Reshaping a minibinder against an HxlR-type helix-turn-helix protein

The target is an HTH hxlR-type domain-containing protein from Bacteroidota, or possibly one domain of it. Its binding site is mostly helical, with nonpolar patches set among polar and charged side chains.

Target sequence: MSTYQRKTPLKNDCAIEKALHVISGKWKPAILSTLLQHNLRLKDIQQGLPEASKRALTQQLGEMLNDGLIQKKDFDVYPKRTEYSITPLGSKLVTVFESLTEFGENL

Starting binder, 74 residues: SLATQIFKQHPKIIALYPKLNRYKDQLAVAEKQYAKEGSEEIKKLIKRLKKIIKAIKDKIKIAEGILKALKAMQ

Here is the predicted structure of the unmutated complex.
């Protein structure tokens, strides 16, 4: 009598799959690296990355918010101001992006 | 490496805009107030803000030129 053994996912595969999910996005490395030292409004990012569409930037900012890499603060001042800031998790990801940049240069 | 230099240059450019845009916000408020009151004090503030804004814009031009040069070396 023979039994199939289903191949179970390794525990590390779940962690690497989570990481691969959150790193996708052409502009995320530049935005996140800047947030290490500066809080940013959407217009700061748009003006600093003129080749990026507003749609792409807002989508990638939304993804980073959802993934807990950045946070958003609304200032009740005139003129009204909303700023993004980096989280501790987002700070860890900047180092990963630097390594990926170096790896990509070797391809 | 060149890829690392380009990677680090983008944040330097983006980082100039928060200060630029805060001064541009102050300028817009001052111009609105000048239209209502026309005071010499507000006029002097507008002149000062425009000078600061120009200085930051000049820094942005330099930083963008560096990025363009780095990309041309790829």
């Amino acid at each position: 009598m023979s039994t199939y053994q289903r191949k179970t996912p390794l525990k590390n595969d779940c962690a690497i799959e989570k990481a691969l999910h959150v790193i996708s996005g052409k502009w995320k490395p530049a935005i996140l690296s800047t947030l290490l030292q500066h809080n940013l409004r959407l217009k700061d990012i748009q003006q600093g990355l003129p080749e990026a569409s507003k749609r792409a930037l807002t989508q990638q900012l939304g993804e980073m918010l959802n993934d807990g890499l950045i946070q958003k603060k609304d200032f009740d001042v005139y003129p009204k101001r909303t700023e993004y800031s980096i989280t501790p998790l987002g700070s860890k990801l900047v180092t990963v992006f630097e390594s990926l940049t170096e790896f990509g240069e070797n391809l | 490496s060149l890829a690392t230099q380009i990677f680090k240059q983008h944040p330097k450019i983006i980082a100039l805009y928060p200060k630029l845009n805060r001064y541009k916000d102050q300028l817009a408020v001052a111009e609105k107030q000048y239209a209502k009151e026309g005071s010499e004090e507000i006029k002097k503030l507008i002149k000062r803000l425009k000078k600061i804004i120009k200085a930051i814009k000049d820094k942005i031009k330099i930083a963008e030129g560096i990025l363009k040069a780095l990309k041309a070396m790829q």

All structures and binding effects described here are computed predictions, not laboratory measurements. The binder meets the target mainly through its first helix, where every swap sits unless noted. Each trial modifies the reference, meaning the best design so far, and is compared with it. Swapped residues belong to the binder, and the residues they touch belong to the target.

Trial 1. F7Y, I13F and A15R replace Phe7, which rests on target Pro29, Phe97, Glu98 and Thr101; Ile13, which grazes Gly48; and Ala15, which lies against His38. Per the model, these swaps probably impair recognition severely. No reliable binding arrangement emerges, perhaps because three larger side chains crowd the interface.

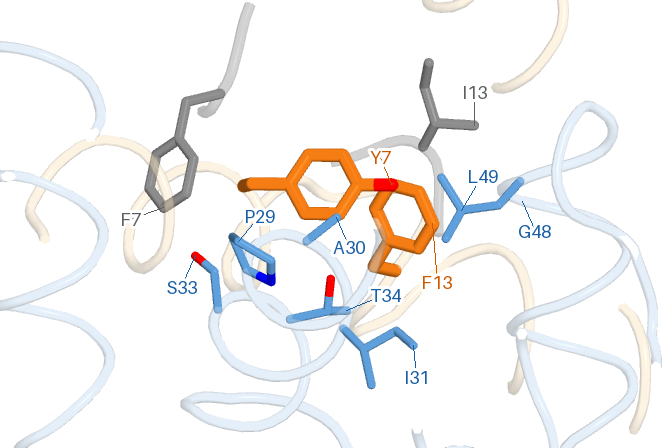
F7Y and I13F overlaid on the reference pose near target Pro29 and Gly48, with old side chains gray, new ones orange and target residues blue. Each close-up shows one of several predicted models, with close polar atoms joined by dashes; some don't hold up in repeat predictions, and the text doesn't count them.

Trial 2. P18G changes a proline against target Leu40 and Asp44, while D25I changes an aspartate that touches Pro79 and forms salt bridges with Arg41 and Lys43. When both are introduced, the predicted complex is much weaker. Gly18 only brushes Asp44, and Ile25 keeps just Pro79. Lost packing, lost charge pairing and glycine's flexibility may all contribute.

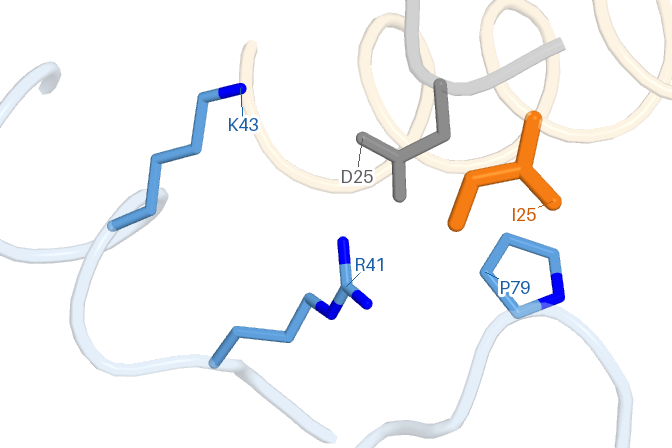
D25I beside target Arg41, Lys43 and Pro79.

Trial 3. I14M alters the residue nestled among target Ala30, Thr34, Leu40, Gly48 and Leu49. Y17S removes a ring that covers Asp44, Gln47 and Gly48 and hydrogen-bonds to the Gln47 backbone. The short version of the prediction: likely far worse binding. The binder cannot be placed with confidence, possibly because serine covers little surface and flexible methionine fits less snugly.

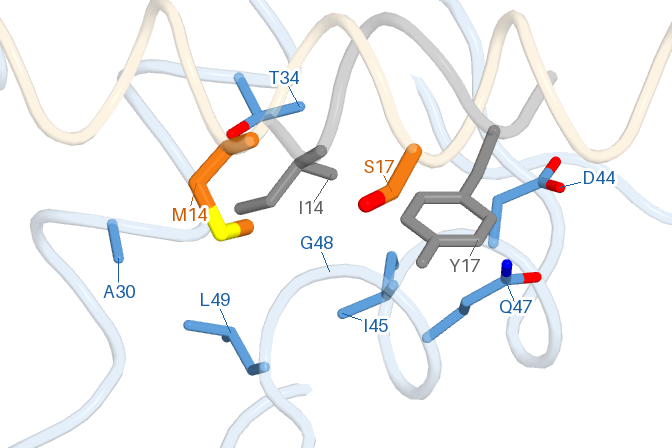
I14M and Y17S near target Thr34, Gln47 and Gly48.

Trial 4. S1T changes the binder's first residue, in a loop and hydrogen-bonded to target Glu105. F7P and I14Y change its contacts around Pro29 and Leu40. This set seems strongly unfavorable to predicted binding, and its placement is uncertain. Proline may distort the helix at position 7, and tyrosine may overfill the space at 14.

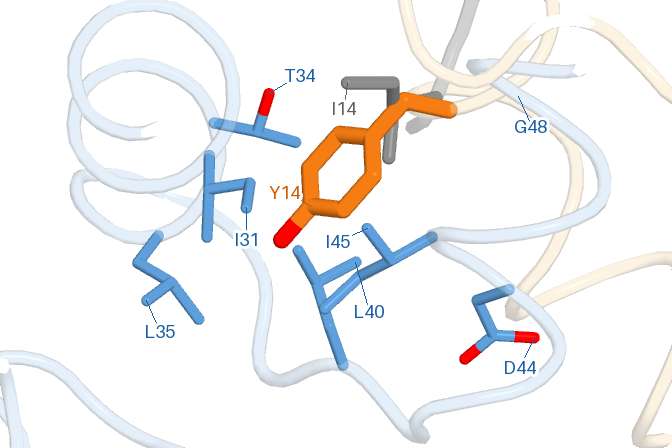
I14Y overlaid on the reference pose near target Thr34, Leu40 and Ile45.

Trial 5. I13L, I14L and Y17W change three residues gathered around target Gly48. The computed verdict: they seem to hurt binding badly. There are no dependable contacts to inspect, but all three positions remain hydrophobic, which suggests that shape matters as well as greasiness.

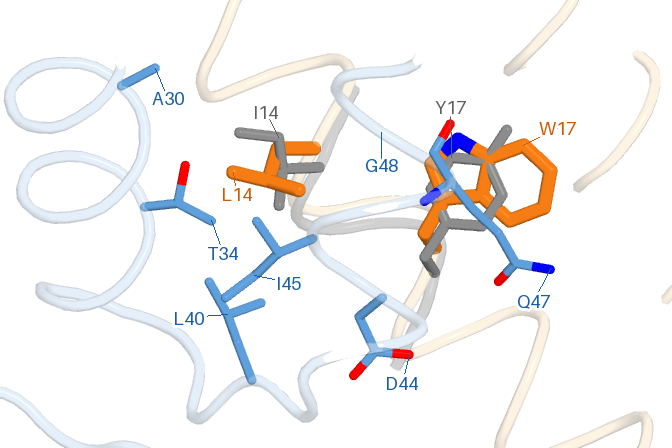
I14L and Y17W near target Leu40, Gln47 and Gly48.

Trial 6. Y17F removes the hydroxyl by target Gln47. N21H replaces an asparagine that touches Lys43 and hydrogen-bonds to Asp44 and Gln47, and R22W replaces an arginine paired with Glu83. Per the model, recognition probably suffers. Phe17 keeps its packing without the hydrogen bond, and His21 keeps its partners. Trp22 finds no lasting contact and binder Asp25 loses its bridge to Arg41, so weaker charge pairing may contribute.

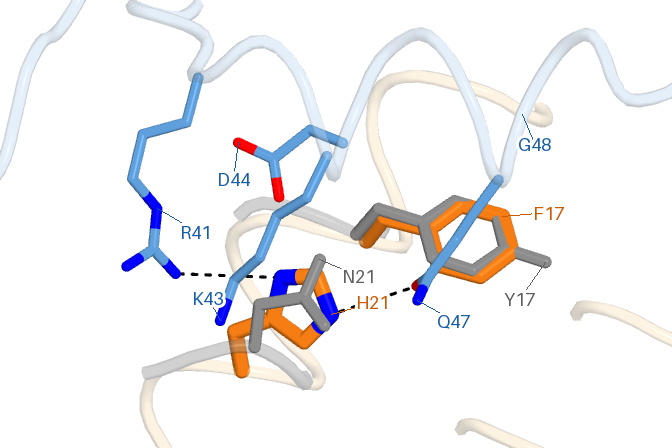
N21H and Y17F near target Lys43, Asp44 and Gln47.

Trial 7. H10Y, A15Y and K32D replace His10, against target Ala30 and Leu49; Ala15, against His38; and Lys32, just reaching Tyr78. With these swaps, the modelled complex is much weaker and has no trustworthy geometry. The two tyrosines may need more room than the surface offers.

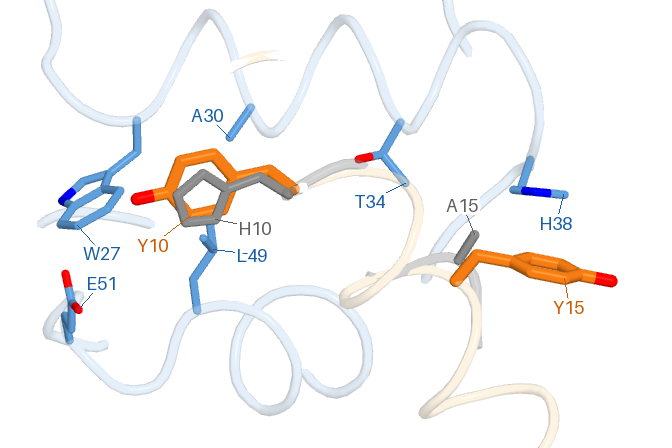
H10Y and A15Y near target Ala30, His38 and Leu49.

Trial 8. F7Q removes the ring between target Pro29 and Phe97, and P11H replaces the proline against Ser33 and Thr34. In short, binding is predicted to be far worse. No clear docking emerges, and one possibility is that histidine is too bulky for position 11.

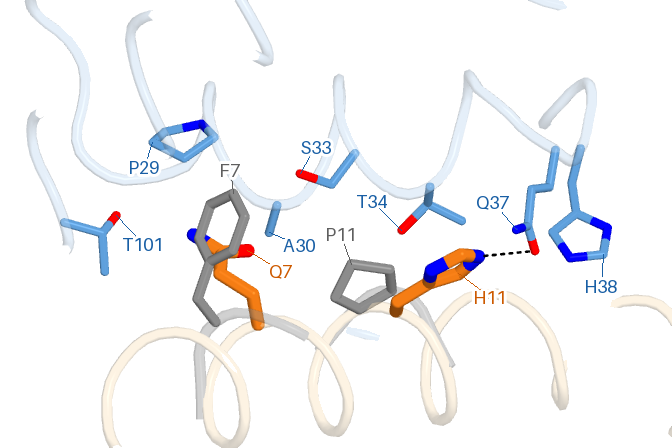
F7Q and P11H near target Pro29, Ser33 and Thr34.

Trial 9. F7M changes that same ring, while I13L and I14L change the isoleucines by target Gly48. Placed in the reference, they seem very unfavorable to modelled binding. Leu13 settles on Gly48 and Leu14 trades Leu40 for Ile45, but Met7 holds nothing steadily. Binder Ala3 and Pro11 also lose contacts, suggesting that this end of the helix loosens.

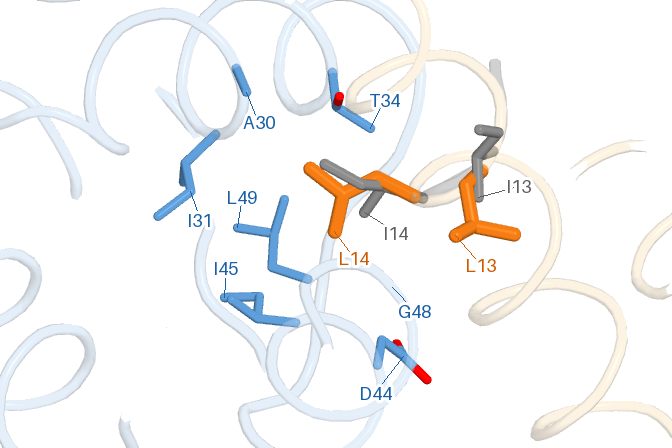
I14L and I13L near target Thr34, Ile45 and Gly48.

Trial 10. F7D replaces the ring touching target Phe97 and Glu98, and P11Y the proline on Ser33 and Thr34. The model's reading: the pair seems to hurt binding greatly. No convincing complex results. Aspartate could repel Glu98, while tyrosine could push the helices apart.

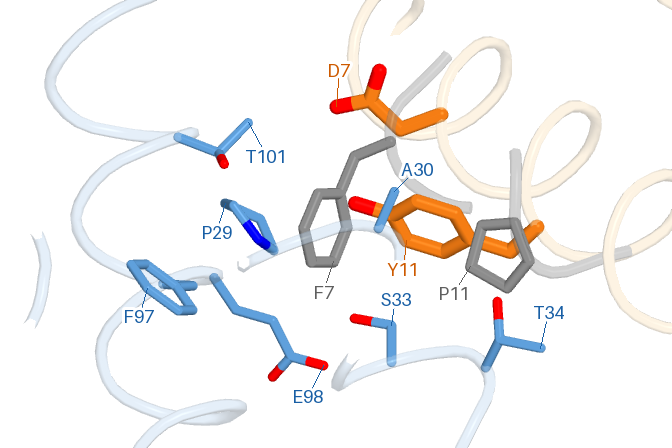
F7D and P11Y near target Ser33, Thr34 and Glu98.

Trial 11. F7W enlarges the ring on target Pro29, N21G removes the side chain bonded to Asp44 and Gln47, and V29A trims a faint contact with Tyr78. Per the model, recognition is probably much impaired. The arrangement is unresolved, though losing Asn21's hydrogen bonds is a plausible cost.

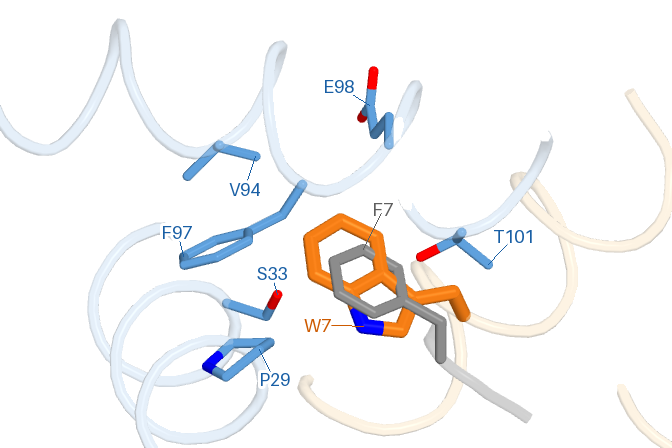
F7W near target Pro29, Phe97 and Thr101.

Trial 12. T4W replaces a threonine grazing target Thr101, F7H the ring spanning Pro29, Phe97, Glu98 and Thr101, and Y17F the tyrosine bonded to Gln47. When these are introduced, the predicted complex is tighter, and all three enter the reference. Trp4 lies against Glu105 and hydrogen-bonds to it through its own backbone. His7 keeps only Thr101, Phe17 retains its packing, and binder Ile13 closes onto Gly48. Trp4 may offset the reduced contact at position 7, but no swap is tested alone.

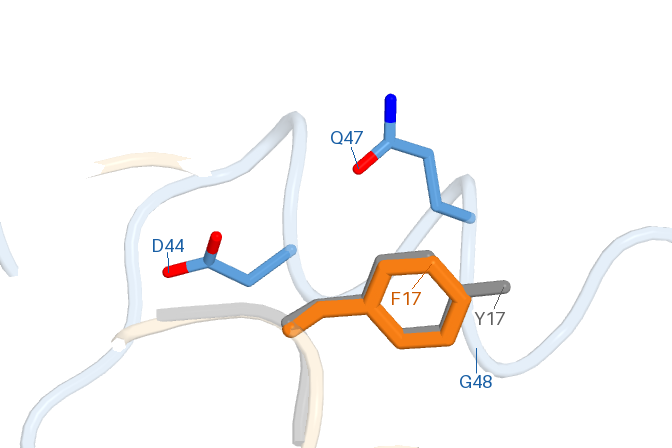
Y17F beside target Asp44, Gln47 and Gly48.

Trial 13. S1G removes the loop serine bonded to target Glu105, and A15L enlarges the alanine on His38. The prediction in brief: likely much worse binding. Gly1 has no stable partner, Leu15 meets Thr34 and Gln37 instead of His38, and binder Pro11 loses Ser33. Both the missing bond and a nudge from leucine could be responsible.

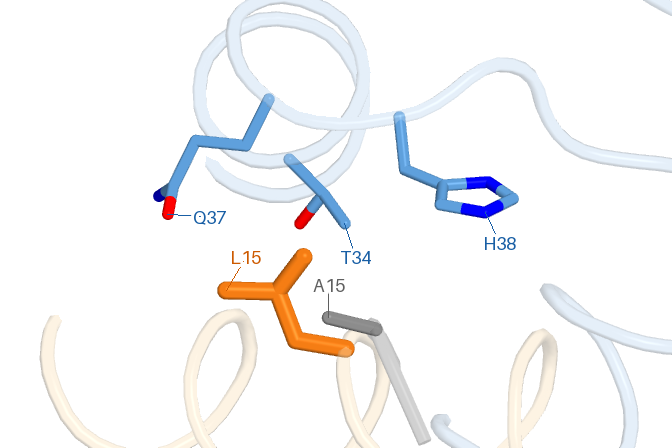
A15L beside target Thr34, Gln37 and His38.

Trial 14. P11V and P18A replace two prolines, one on target Ser33 and Thr34, the other on Leu40 and Asp44. The pair seems favorable to predicted binding and joins the reference. Val11 adds Ala30, while Ala18 keeps only Asp44. Binder Ile14 gains Ile45 and Arg22 bonds to the Asn39 backbone, though Phe17 leaves Asp44. Proline cannot donate a helical backbone hydrogen bond, so these replacements may let a more regular helix settle into the site.

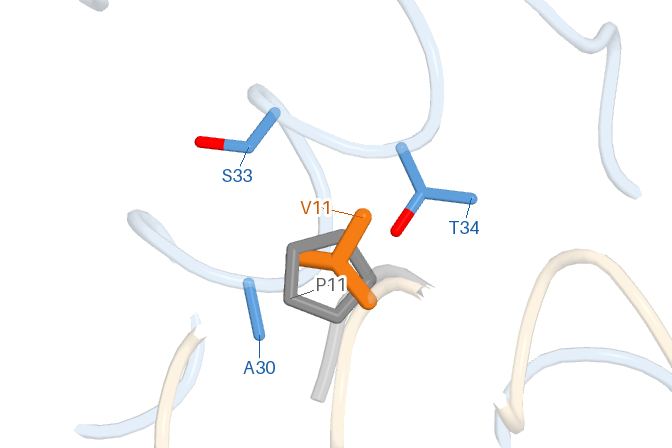
P11V beside target Ala30, Ser33 and Thr34.

Trial 15. H7Y changes a histidine that now touches target Pro29 and hydrogen-bonds to Ser33, and K19E reverses a charge skimming His38. The computed assessment: they seem to hurt binding. Tyr7 keeps both contacts and adds Ala30, Glu19 has no persistent partner, and binder Arg22 stops resting on Arg41. These contacts do not clearly explain the decline.

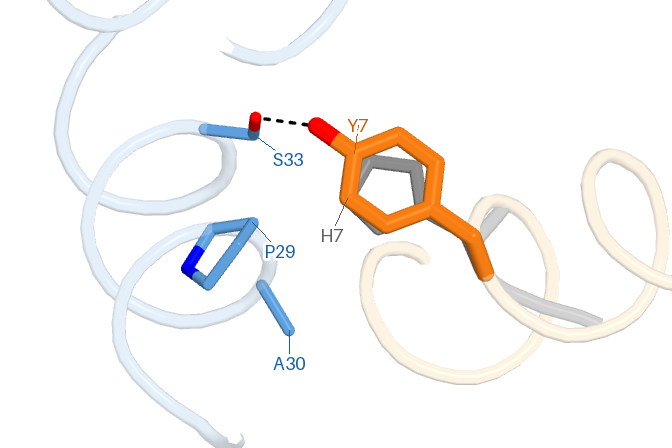
H7Y beside target Pro29, Ala30 and Ser33.

Trial 16. A15G removes the methyl on target His38. R22G removes an arginine that bonds to Asn39, bridges to Asp44 and Glu83, and presses against the likewise positive Arg41. Per the model, recognition probably stays about the same, and the reference is kept. Both glycines make only faint contact, but binder Ala18 and Lys19 take up His38, and Asn21 gains a backbone hydrogen bond to Arg41. These gains and reduced repulsion may balance the losses.

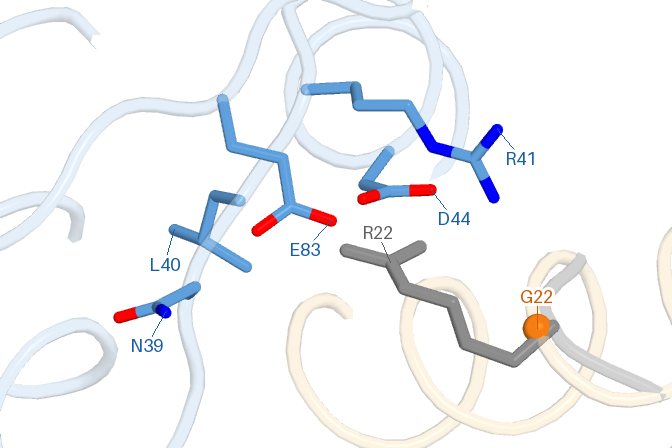
R22G near target Asn39, Arg41, Asp44 and Glu83.

Trial 17. I14M changes the isoleucine by target Leu40 and Ile45, A18I the alanine on Asp44, and R22L the arginine bridging to Asp44 and Glu83. With all three, the expected complex is much weaker. Met14 loses Leu40, Ile18 gains Leu40 and His38, and Leu22 merely grazes Arg41. Since losing Arg22 is tolerated in trial 16, disturbed packing at 14 and 18 seems the likelier cause.

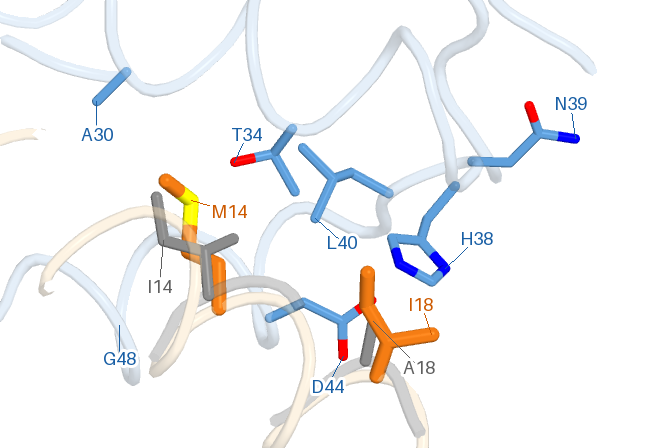
I14M and A18I near target His38, Leu40 and Asp44.

Trial 18. F17Y restores a hydroxyl to the ring on target Gln47 and Gly48, K19L replaces the lysine near His38, and K71E reverses a second-helix charge paired with Glu51. The short version: likely little change in predicted binding, so the reference stands. Tyr17 packs as before, Leu19 makes no lasting contact, and Glu71 faces a like charge. The Glu51 salt bridge may contribute little, as is common for pairs exposed to water.

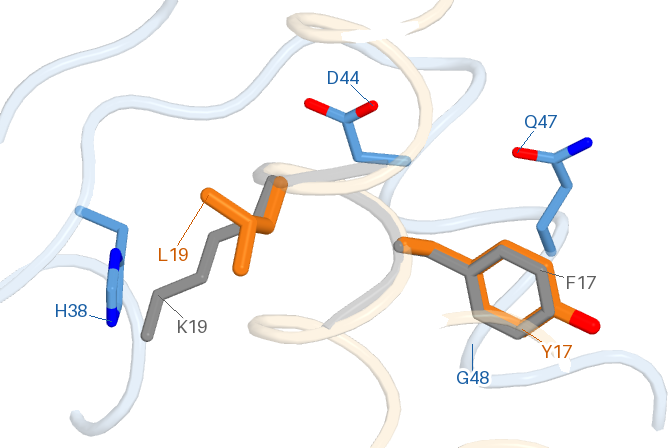
F17Y and K19L near target His38, Gln47 and Gly48.

Trial 19. I14P, F17M and R22Y replace the isoleucine by target Leu40, the ring over Gln47 and Gly48, and the arginine reaching Glu83. Together they seem highly unfavorable to computed binding, with no credible placement. Proline at 14 may both disrupt the helix and leave the nonpolar patch underfilled.

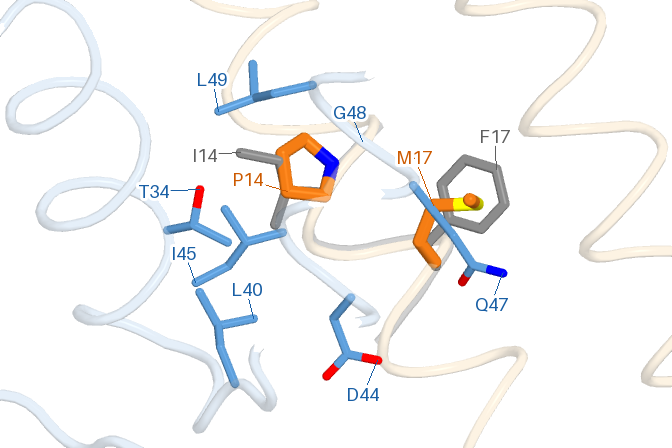
I14P and F17M overlaid on the reference pose near target Leu40, Gln47 and Gly48.

The best design is the one from trial 14, carrying T4W, F7H, P11V, Y17F and P18A. Its interface is modelled with confidence, and it is predicted to bind far better than the start.

Final sequence: SLAWQIHKQHVKIIALFAKLNRYKDQLAVAEKQYAKEGSEEIKKLIKRLKKIIKAIKDKIKIAEGILKALKAMQ

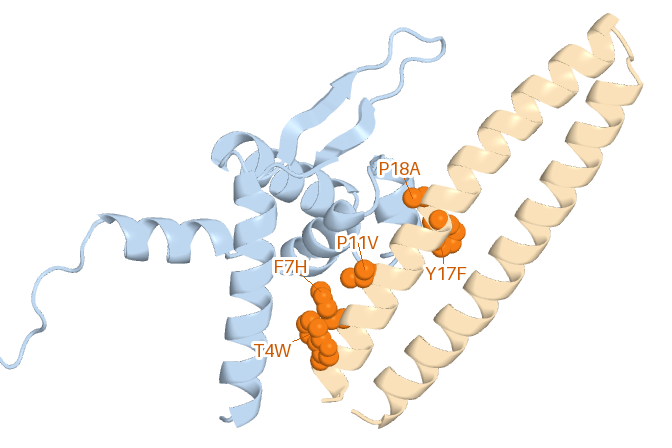
The final complex, with the target pale blue, the binder pale orange and side chains that differ from the start as orange spheres.

Because the swaps always come in groups, preferences at single positions are inferences. The predictions favor a helix centered on binder Ile14, whose branched side chain meets target Ala30, Thr34, Leu40, Ile45, Gly48 and Leu49. Around it they favor compact valine at 11, small residues at 15 and 18, and phenylalanine or tyrosine at 17. At one end, Ser1 bonds to target Glu105, Trp4 ends up covering Glu98 and Thr101, and His7 touches Pro29 and bonds to Ser33. The other end calls for polar partners: Asn21 for target Asp44 and Gln47, and acidic Asp25 for Arg41. The charges at binder positions 22 and 71 appear more negotiable. The predictions argue against replacing Ile14, adding bulk at 11, 15 or 18, and stripping the polar side chains from 21 and 25.